# Remodelling a nanobody against a ribonuclease P protein

The nanobody covered a surface of the ribonuclease P protein component from the Parcubacteria group where a helix, neighbouring strands and loops presented a mixture of hydrophobic and charged side chains. All structures and binding effects described here were computed rather than measured, and they may be mistaken.

Target sequence: MISKNRRIPRELFKPLLESRKYFNSAHFSLRIAKAETPRLTISVSKKVSKKAVVRNKIRRRVYSAVHNLMPELSDNLFLLIAKAGSENIKGQDLKDELVELLKKV

Starting nanobody: QVQLVESGGGLVQAGGSLRLSCAASGITISNIDVGWYRQAPGKERELVAGIVDALDRPYYADSVKGRFTISRDNAKNTVYLQMNSLKPEDTAVYYCAAPREGSSTWDYWGQGTQVTVSS

In silico complex, binder last:
């Protein structure tokens, strides 16, 4: 089951710190760690926007864009990290960017 | 030139506290992962605490959870490890570590600081 919770379970923090594989797109970074089941989450820090409503909007857009991709994810944790400017991408452009980014795995 | 310098180790009685510092130069620790490792004699080096830069919460090993606290002071470019309720099992050389930009490994390590906890 893929989690939408921002909080990553403790057992996945160590693999993230020890794997630290990064992939990039224009508006996001993607970080991967091995996991028993696929998980995808999006981190949007205050460095992107100090406004919680903006950060939540980015999260909602990302989860909507990747919803149909969830069953195809490999047995990894997929941590998406929003970059500055990510509030400006939406719709099909966002989906295309995220599909391309996820394929790099 | 990147340099990580640990300090704050020493000899302390069980139940005591120490605060370790890792001062960084040549790299900005506010934008990267950081970690504290320890190595006891005859044992492999183990990750005891770390910060995934993109996340709100640090990682702690089960053996130190609730007793150790990792933090950063970005103005001083320094990472801290507050160690409370110390046990003899915490005796080790403690190292801070940071990655090179874009790296999948811990590329930079300090020289280590000895922590010795007497019973």
């Amino acid at each position: 089951m893929i989690s939408k919770n921002r909080r990553i379970p403790r057992e996945l923090f160590k693999p993230l710190l020890e794997s630290r594989k990064y992939f990039n797109s224009a508006h996001f970074s993607l970080r991967i760690a091995k996991a028993e089941t696929p998980r995808l989450t999006i981190s949007v820090s205050k460095k992107v926007s100090k406004k919680a409503v903006v950060r939540n909007k980015i999260r909602r857009r990302v989860y909507s864009a990747v919803h149909n991709l969830m069953p195809e994810l490999s047995d990894n944790l997929f941590l998406l990290i929003a970059k500055a400017g990510s509030e400006n991408i939406k719709g099909q452009d966002l989906k295309d960017e995220l599909v391309e980014l996820l394929k790099k795995v | 030139q990147v340099q990580l310098v640990e300090s704050g180790g020493g000899l302390v009685q069980a139940g005591g506290s120490l605060r370790l510092s890792c001062a960084a130069s040549g790299i900005t620790i506010s934008n990267i992962d950081v970690g504290w490792y320890r190595q006891a004699p005859g044992k492999e080096r183990e990750l005891v605490a770390g910060i995934v830069d993109a996340l709100d919460r640090p990682y702690y090993a089960d053996s130190v959870k609730g007793r150790f606290t990792i933090s950063r002071d970005n103005a001083k470019n320094t990472v801290y490890l507050q160690m409370n309720s110390l046990k003899p099992e915490d005796t080790a050389v403690y190292y801070c570590a940071a990655p090179r930009e874009g790296s999948s490994t811990w590329d930079y390590w300090g020289q280590g600081t000895q922590v010795t906890v007497s019973s």

Residues were numbered sequentially along each chain, without an antibody numbering scheme. Every mutation was in the binder, whose recognition loops are called CDR1, CDR2 and CDR3. Each mutant was built on and compared with the working design, the best obtained up to that point.

(1) The first mutant combined p.Val52Ile in CDR2 with p.Thr105Gly in CDR3. Val52 had rested against target Leu17, and the Thr105 backbone had hydrogen-bonded to target Arg20. In the prediction, this mutant looked like an improvement, and it became the working design. Ile52 reached target Phe13 and Leu16 as well as Leu17, and Gly105 kept the backbone bond, although binder Ser103 lost its own to Arg20. Fuller packing or a more flexible loop may have helped, but neither mutation could be credited alone.

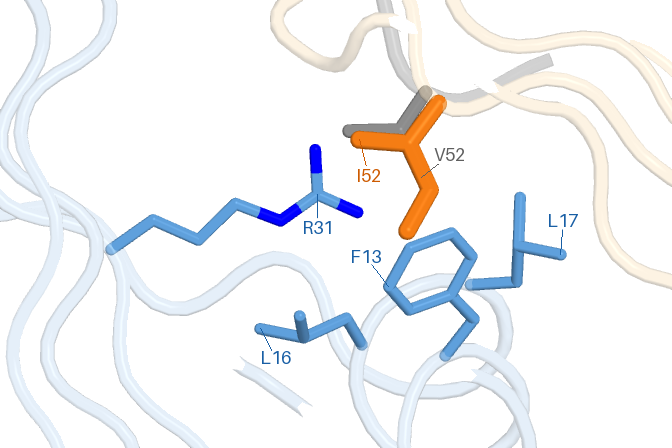
The p.Val52Ile site with target Phe13, Leu16, Leu17 and Arg31, showing the old side chain in gray, the new in orange and target residues in blue. These views use one predicted model apiece and draw its polar contacts as dashes; the text counts only contacts that most of the models share.

(2) The mutation p.Tyr59Arg replaced a CDR2 ring that lay across target Phe13, Lys14 and Leu17. The variant was expected to bind far more weakly than the working design and was discarded. No reliable pose emerged. A flexible, positive side chain was probably a poor substitute for an aromatic ring on a hydrophobic patch bordered by basic residues.

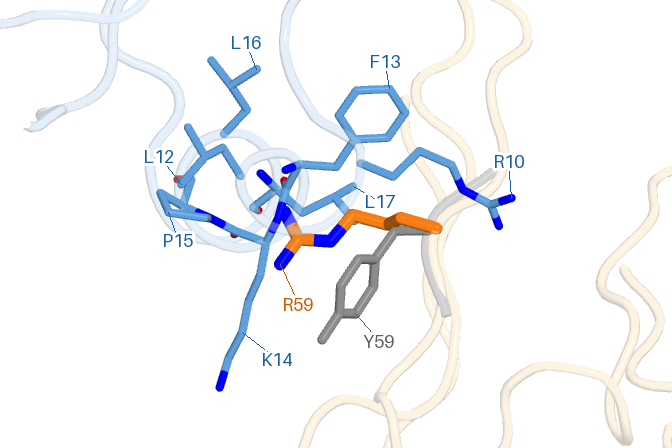
The p.Tyr59Arg variant laid onto the earlier pose, with target residues including Arg10, Phe13, Lys14 and Leu17.

(3) The mutations p.Asp33Tyr and p.Leu55Val came together. Asp33 in CDR1 had touched target Leu17 and formed salt bridges with Arg20 and Arg31, while Leu55 in CDR2 had contacted target Phe13 and Leu79. Predicted binding fell steeply, and neither was kept. The binder adopted a different pose, with Tyr33 against target Arg20 and Val55 against Leu17. Lost charge pairing, the bulky ring or the shorter reach of valine could each have contributed.

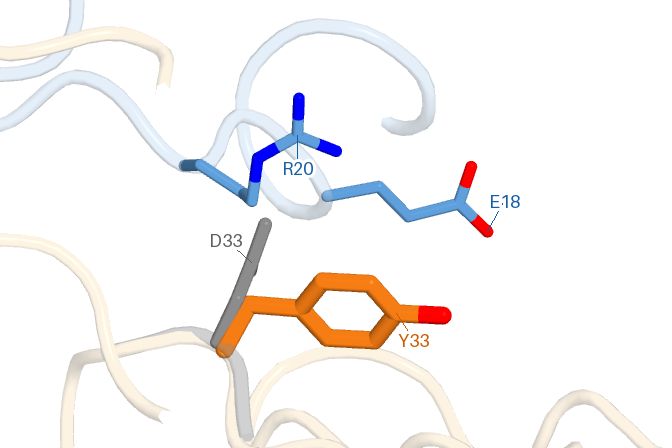
The p.Asp33Tyr site with target Glu18 and Arg20, the old binder laid onto the new pose.

(4) The mutation p.Asp33Glu lengthened the same acidic side chain, beside target Leu17, Arg20 and Arg31, by a methylene group. The change was computed to impair binding, so aspartate stayed. Glu33 still paired with the arginines, but the pose shifted. Binder Ile32 and Pro99 gained contact with target Tyr22, while binder Asn31, Tyr37 and Leu47 lost their respective contacts with target Lys47, Glu18 and Leu17. Accommodating the longer acid apparently displaced other parts of the interface.

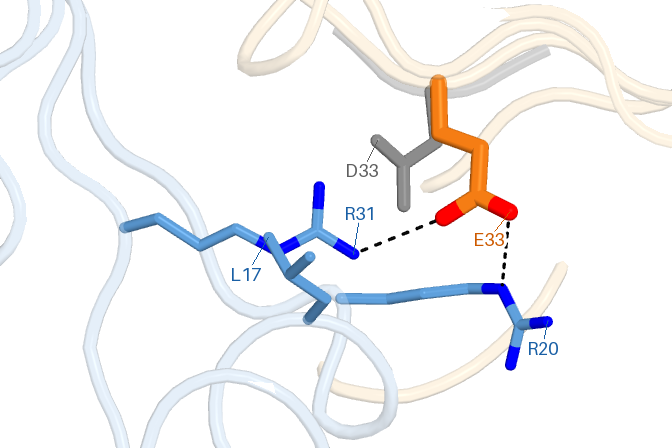
The p.Asp33Glu site with target Leu17, Arg20 and Arg31, the old binder superimposed on the new pose.

(5) The mutation p.Gly50Tyr added a ring at a CDR2 position that had only grazed target Leu17. As modelled, the mutant looked like a large step backward, and glycine was retained. The complex could not be placed with confidence. Glycine may have left room for the target helix to approach, so its faint contact need not have signalled a cavity to fill.

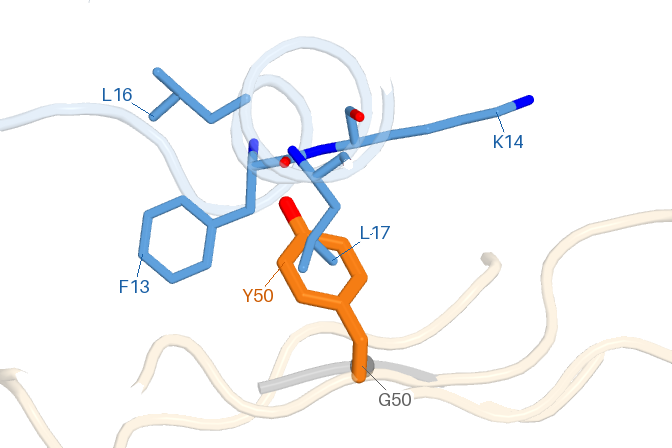
The p.Gly50Tyr variant laid onto the earlier pose, with target Phe13, Lys14, Leu16 and Leu17.

(6) The mutation p.Leu55Phe exchanged the aliphatic side chain touching target Phe13 and Leu79 for an aromatic one. Much weaker binding was expected of this variant, and it was dropped. No dependable arrangement of the complex was obtained. The space between the target's helix and strand probably suited a branched chain better than a larger, rigid ring.

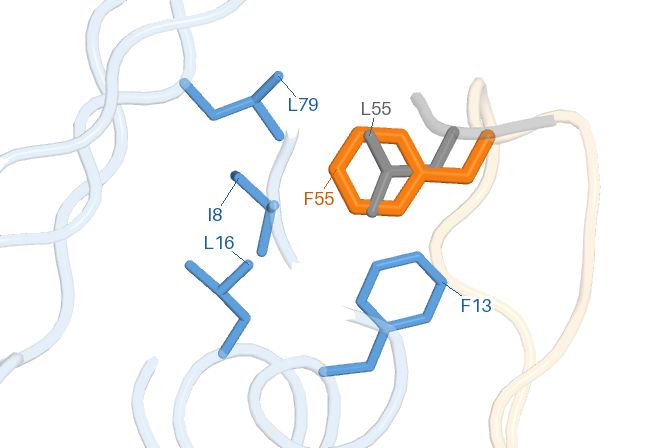
The p.Leu55Phe variant placed on the earlier pose, with target Ile8, Phe13, Leu16 and Leu79.

(7) The mutation p.Ile52Phe altered the residue nestled against target Phe13, Leu16 and Leu17. Predicted binding went down sharply, and Ile52 remained. Here too the pose was uncertain, so no new contacts could be assigned. The likeliest explanation was crowding against the helix, since the side chain grew while staying hydrophobic.

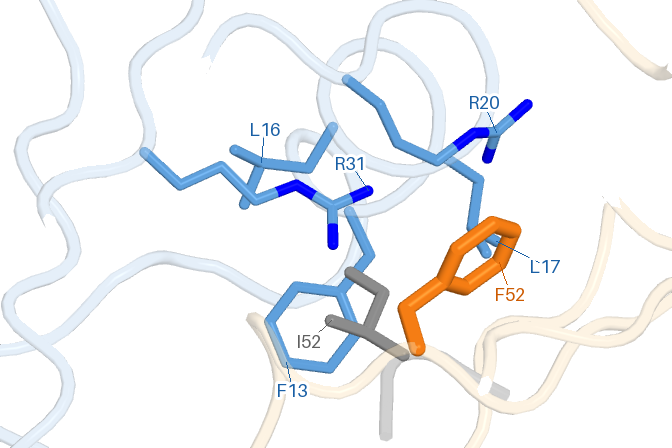
The p.Ile52Phe variant laid onto the earlier pose, with target Phe13, Leu16, Leu17, Arg20 and Arg31.

(8) This mutant paired p.Asp33Asn with p.Arg57Glu. Asp33 had touched target Leu17 and bridged to Arg20 and Arg31; Arg57 in CDR2 had lain against target Arg10 and Phe13, close to the like charges of Arg7 and Arg10. The pair made no clear difference to computed binding and was not adopted. Asn33 lost the salt bridges but hydrogen-bonded to the Leu17 backbone, Glu57 paired with Arg7, and binder Asp53 engaged target Ser29 and Arg31. Contacts with target Lys47, Ser43 and Ile81 disappeared. Gains and losses may have cancelled.

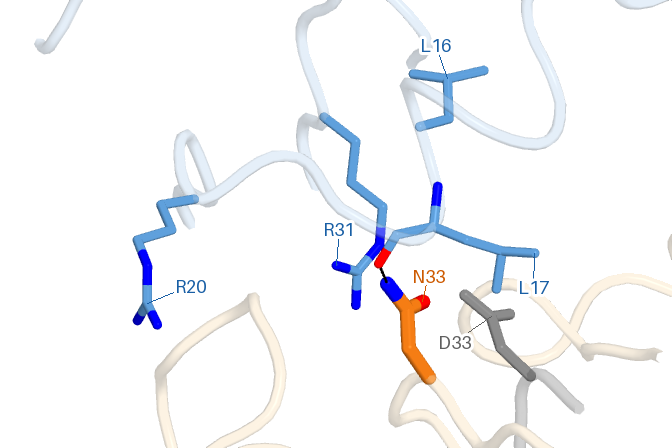
The p.Asp33Asn site with target Leu16, Leu17, Arg20 and Arg31.

(9) The mutation p.Gly105Ile placed a branched side chain where the CDR3 backbone had hydrogen-bonded to target Arg20. The mutant looked like a setback in the prediction, and Gly105 was kept. Ile105 merely brushed Arg20, without the hydrogen bond. Because threonine had also supported that bond, branching alone was an unlikely cause; the greater, wholly nonpolar bulk of isoleucine may have disturbed the loop.

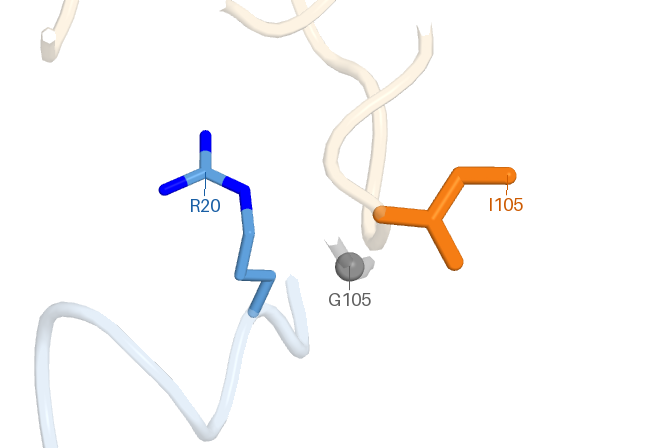
The p.Gly105Ile site with target Arg20.

(10) The mutation p.Ser103Arg replaced a CDR3 serine in marginal contact with target Arg20. The variant was expected to bind more strongly and became the working design. Arg103 lay against target Tyr22 and hydrogen-bonded to it. Binder Ser104 and Gly105 bonded to the backbone of target Ser19, and Ser104 also met Arg31, while binder Asp33, Pro99 and Ser104 gave up interactions with Arg20. Arginine can both cover a ring and donate hydrogen bonds, but the benefit may equally have come from the resettled loop.

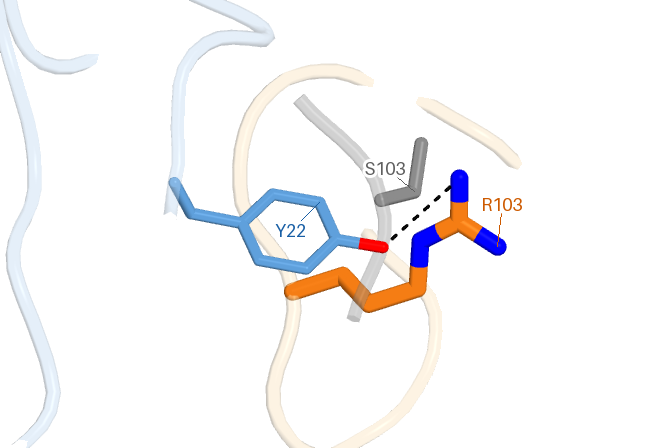
The p.Ser103Arg site with target Tyr22, the old binder laid onto the new pose.

(11) The mutation p.Ser30Gly removed the side chain of a CDR1 residue whose backbone hydrogen-bonded to target Lys47. Predicted binding held about level, and serine stayed. Gly30 made the same bond, which suggested that this main-chain interaction had little need of the serine hydroxyl.

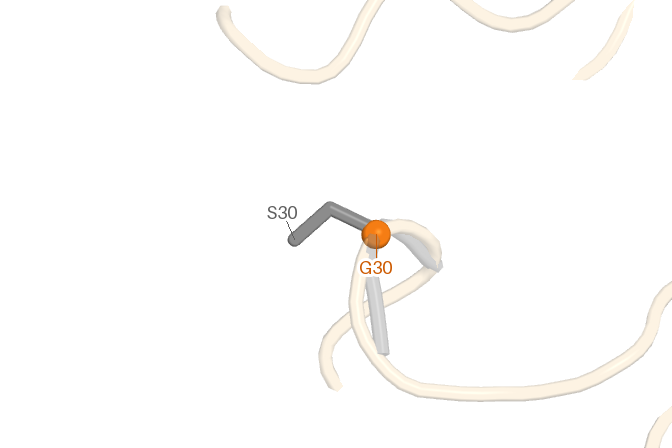
The p.Ser30Gly site, with no target residue close enough to be drawn.

(12) The mutation p.Ile52Thr put a smaller, more polar residue where isoleucine had met target Phe13, Leu16 and Leu17. The change scarcely moved computed binding and was not carried forward. Of those partners, Thr52 kept only Leu17. CDR1 also adjusted, with Asn31 trading target Lys47 for a backbone bond to Arg31, and Ile32 reaching target Tyr22. Either these contacts compensated, or the broader packing of isoleucine had been worth little.

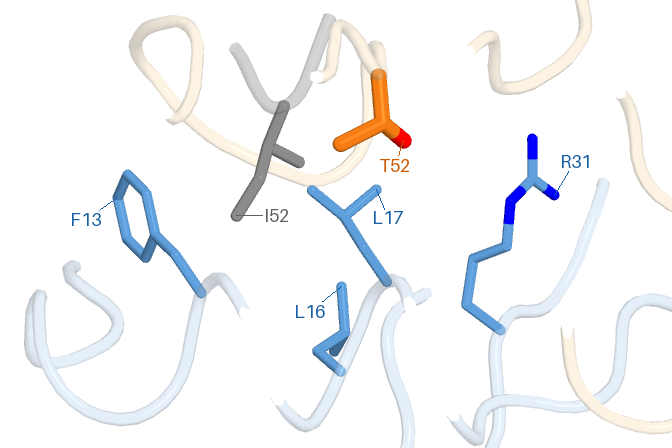
The p.Ile52Thr site with target Phe13, Leu16, Leu17 and Arg31.

(13) The mutation p.Asp107Asn substituted an amide for a CDR3 carboxylate that formed a salt bridge with target Arg20. As modelled, the mutant looked like a step backward, and it was set aside. Asn107 had no stable target partner, and binder Arg103 lost target Tyr22, although binder Asp33 and Pro99 returned to Arg20. Since asparagine and aspartate are nearly the same size, the missing charge was the probable cause.

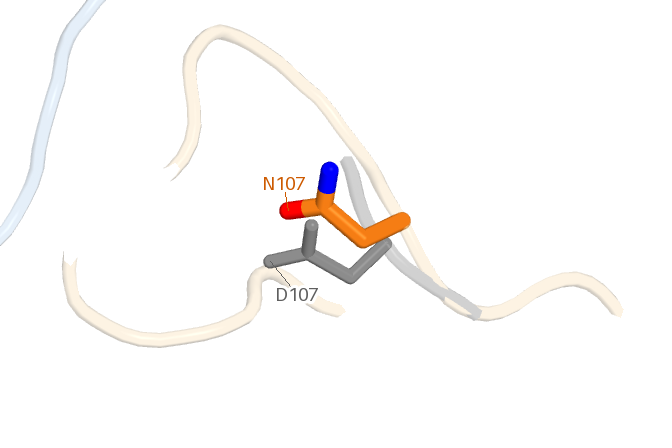
The p.Asp107Asn site, with the old binder laid onto the new pose and no target residue near enough to draw.

(14) The mutation p.Ile52Val restored the starting residue at the position facing target Phe13, Leu16 and Leu17. Binding was expected to be on par with the working design, which kept isoleucine. Val52 touched the same residues, while binder Arg103 lost contact with target Tyr22. This hinted that p.Thr105Gly had mattered more in the first mutant, although the intervening change at position 103 left that uncertain.

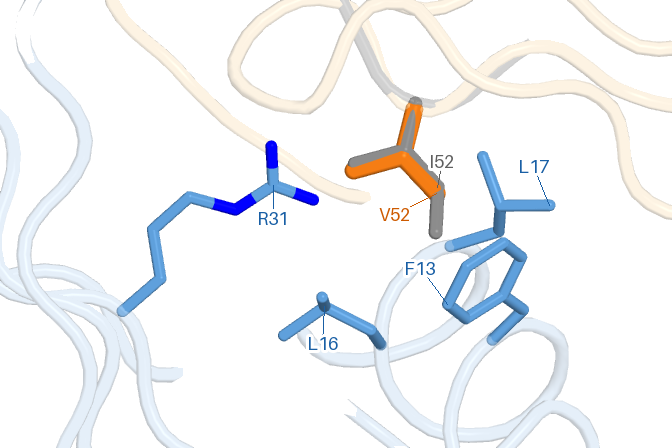
The p.Ile52Val site with target Phe13, Leu16, Leu17 and Arg31.

(15) The mutation p.Pro58Thr replaced a CDR2 proline that only skimmed target Arg10 and Phe13. Predicted binding went up, and the mutant became the working design. Thr58 touched the same residues just as lightly, so the contacts did not explain the gain. Releasing the backbone constraint of proline may have helped neighbouring Arg57 and Tyr59 to settle.

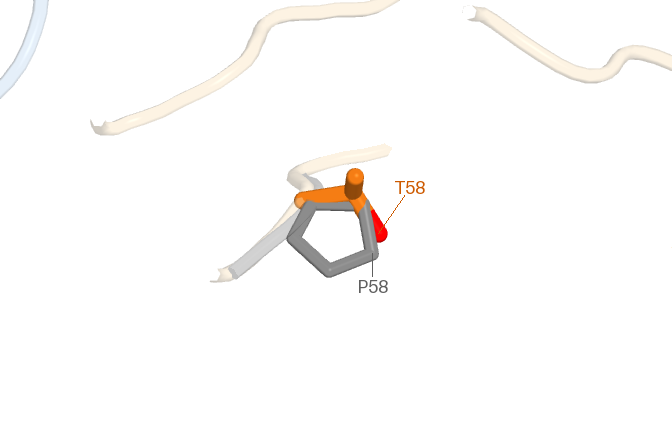
The p.Pro58Thr site, with no target residue close enough to be drawn.

(16) This mutant combined p.Leu55Ile with p.Gly102Ser. Leu55 by then rested on target Ile8 and Leu79, and the Gly102 backbone in CDR3 hydrogen-bonded to target Tyr22. The pair left computed binding essentially unchanged and was not retained. Both new residues preserved those contacts, while binder Lys65 came near the like charge of target Arg10. Matching aliphatic volume and an intact backbone bond probably accounted for the tolerance.

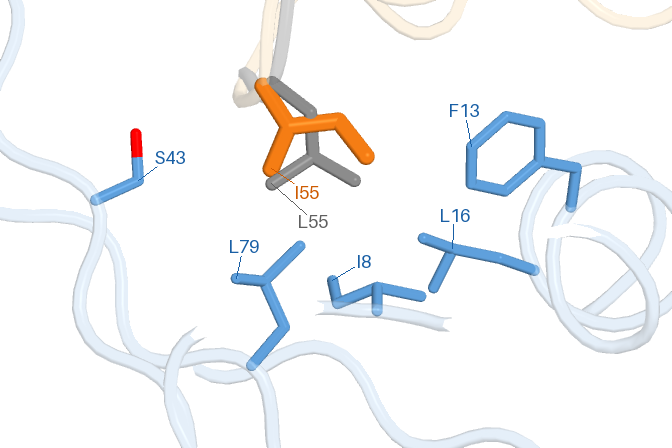
The p.Leu55Ile site with target Ile8, Phe13, Leu16, Ser43 and Leu79.

(17) The mutation p.Trp106Glu introduced an acid at a CDR3 position that had leaned on target Leu17 and bonded through its backbone to Arg20. The mutant looked like a weaker binder in the prediction, and tryptophan stayed. Glu106 found no lasting contact, and the pose shifted. Binder Tyr37 switched from target Glu18 to Arg20, and binder Ser104 lost target Ser19 and Arg31. The indole had probably steadied the loop in a way that a negative charge could not, despite the nearby arginine.

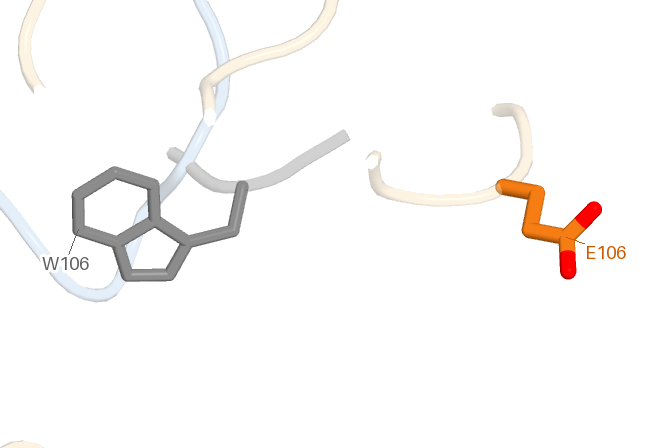
The p.Trp106Glu site, with the old binder laid onto the new pose and no target residue near enough to draw.

The best design overall was mutant 15, carrying p.Val52Ile, p.Pro58Thr, p.Ser103Arg and p.Thr105Gly. It was predicted to bind far better than the starting nanobody, and its interface was modelled with confidence.

Final sequence: QVQLVESGGGLVQAGGSLRLSCAASGITISNIDVGWYRQAPGKERELVAGIIDALDRTYYADSVKGRFTISRDNAKNTVYLQMNSLKPEDTAVYYCAAPREGRSGWDYWGQGTQVTVSS

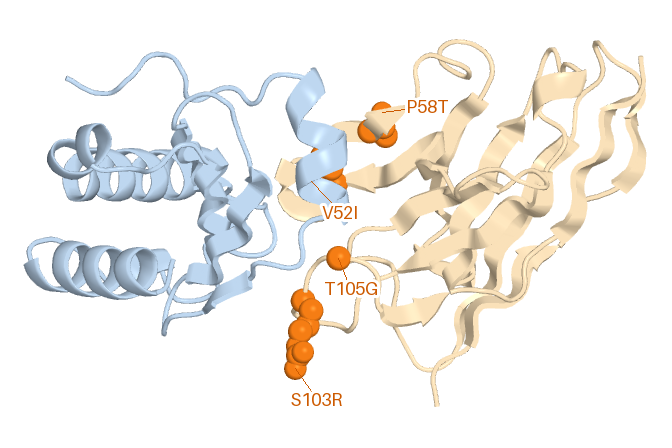
The whole final complex, with the target in pale blue, the binder in pale orange and side chains that differ from the start as orange spheres.

The predictions favored a binder that covered target Phe13, Leu16 and Leu17 without crowding them. Aromatic Tyr59 and Trp106 carried this contact, together with a compact residue at position 52, where isoleucine, valine and threonine served about equally. Position 50 suited glycine, and position 55, facing target Ile8 and Leu79, suited leucine or, in a paired mutant, isoleucine.

Around this patch, the predictions favored short acids, with binder Asp33 opposite target Arg31 and binder Asp107 opposite target Arg20; asparagine at 33 was tolerated but was tried only alongside p.Arg57Glu. They also favored a CDR3 containing Arg103 and Gly105, with backbone hydrogen bonds to target Ser19, Arg20 and Tyr22, and threonine over proline at 58. Neither Arg103 nor Thr58 held a firm contact in the final complex, so their benefit may have been indirect. The changes to avoid were aromatic rings at 50, 52 and 55, a longer side chain at 33, isoleucine at 105, loss of the charge at 107, and charged replacements for the rings at 59 and 106.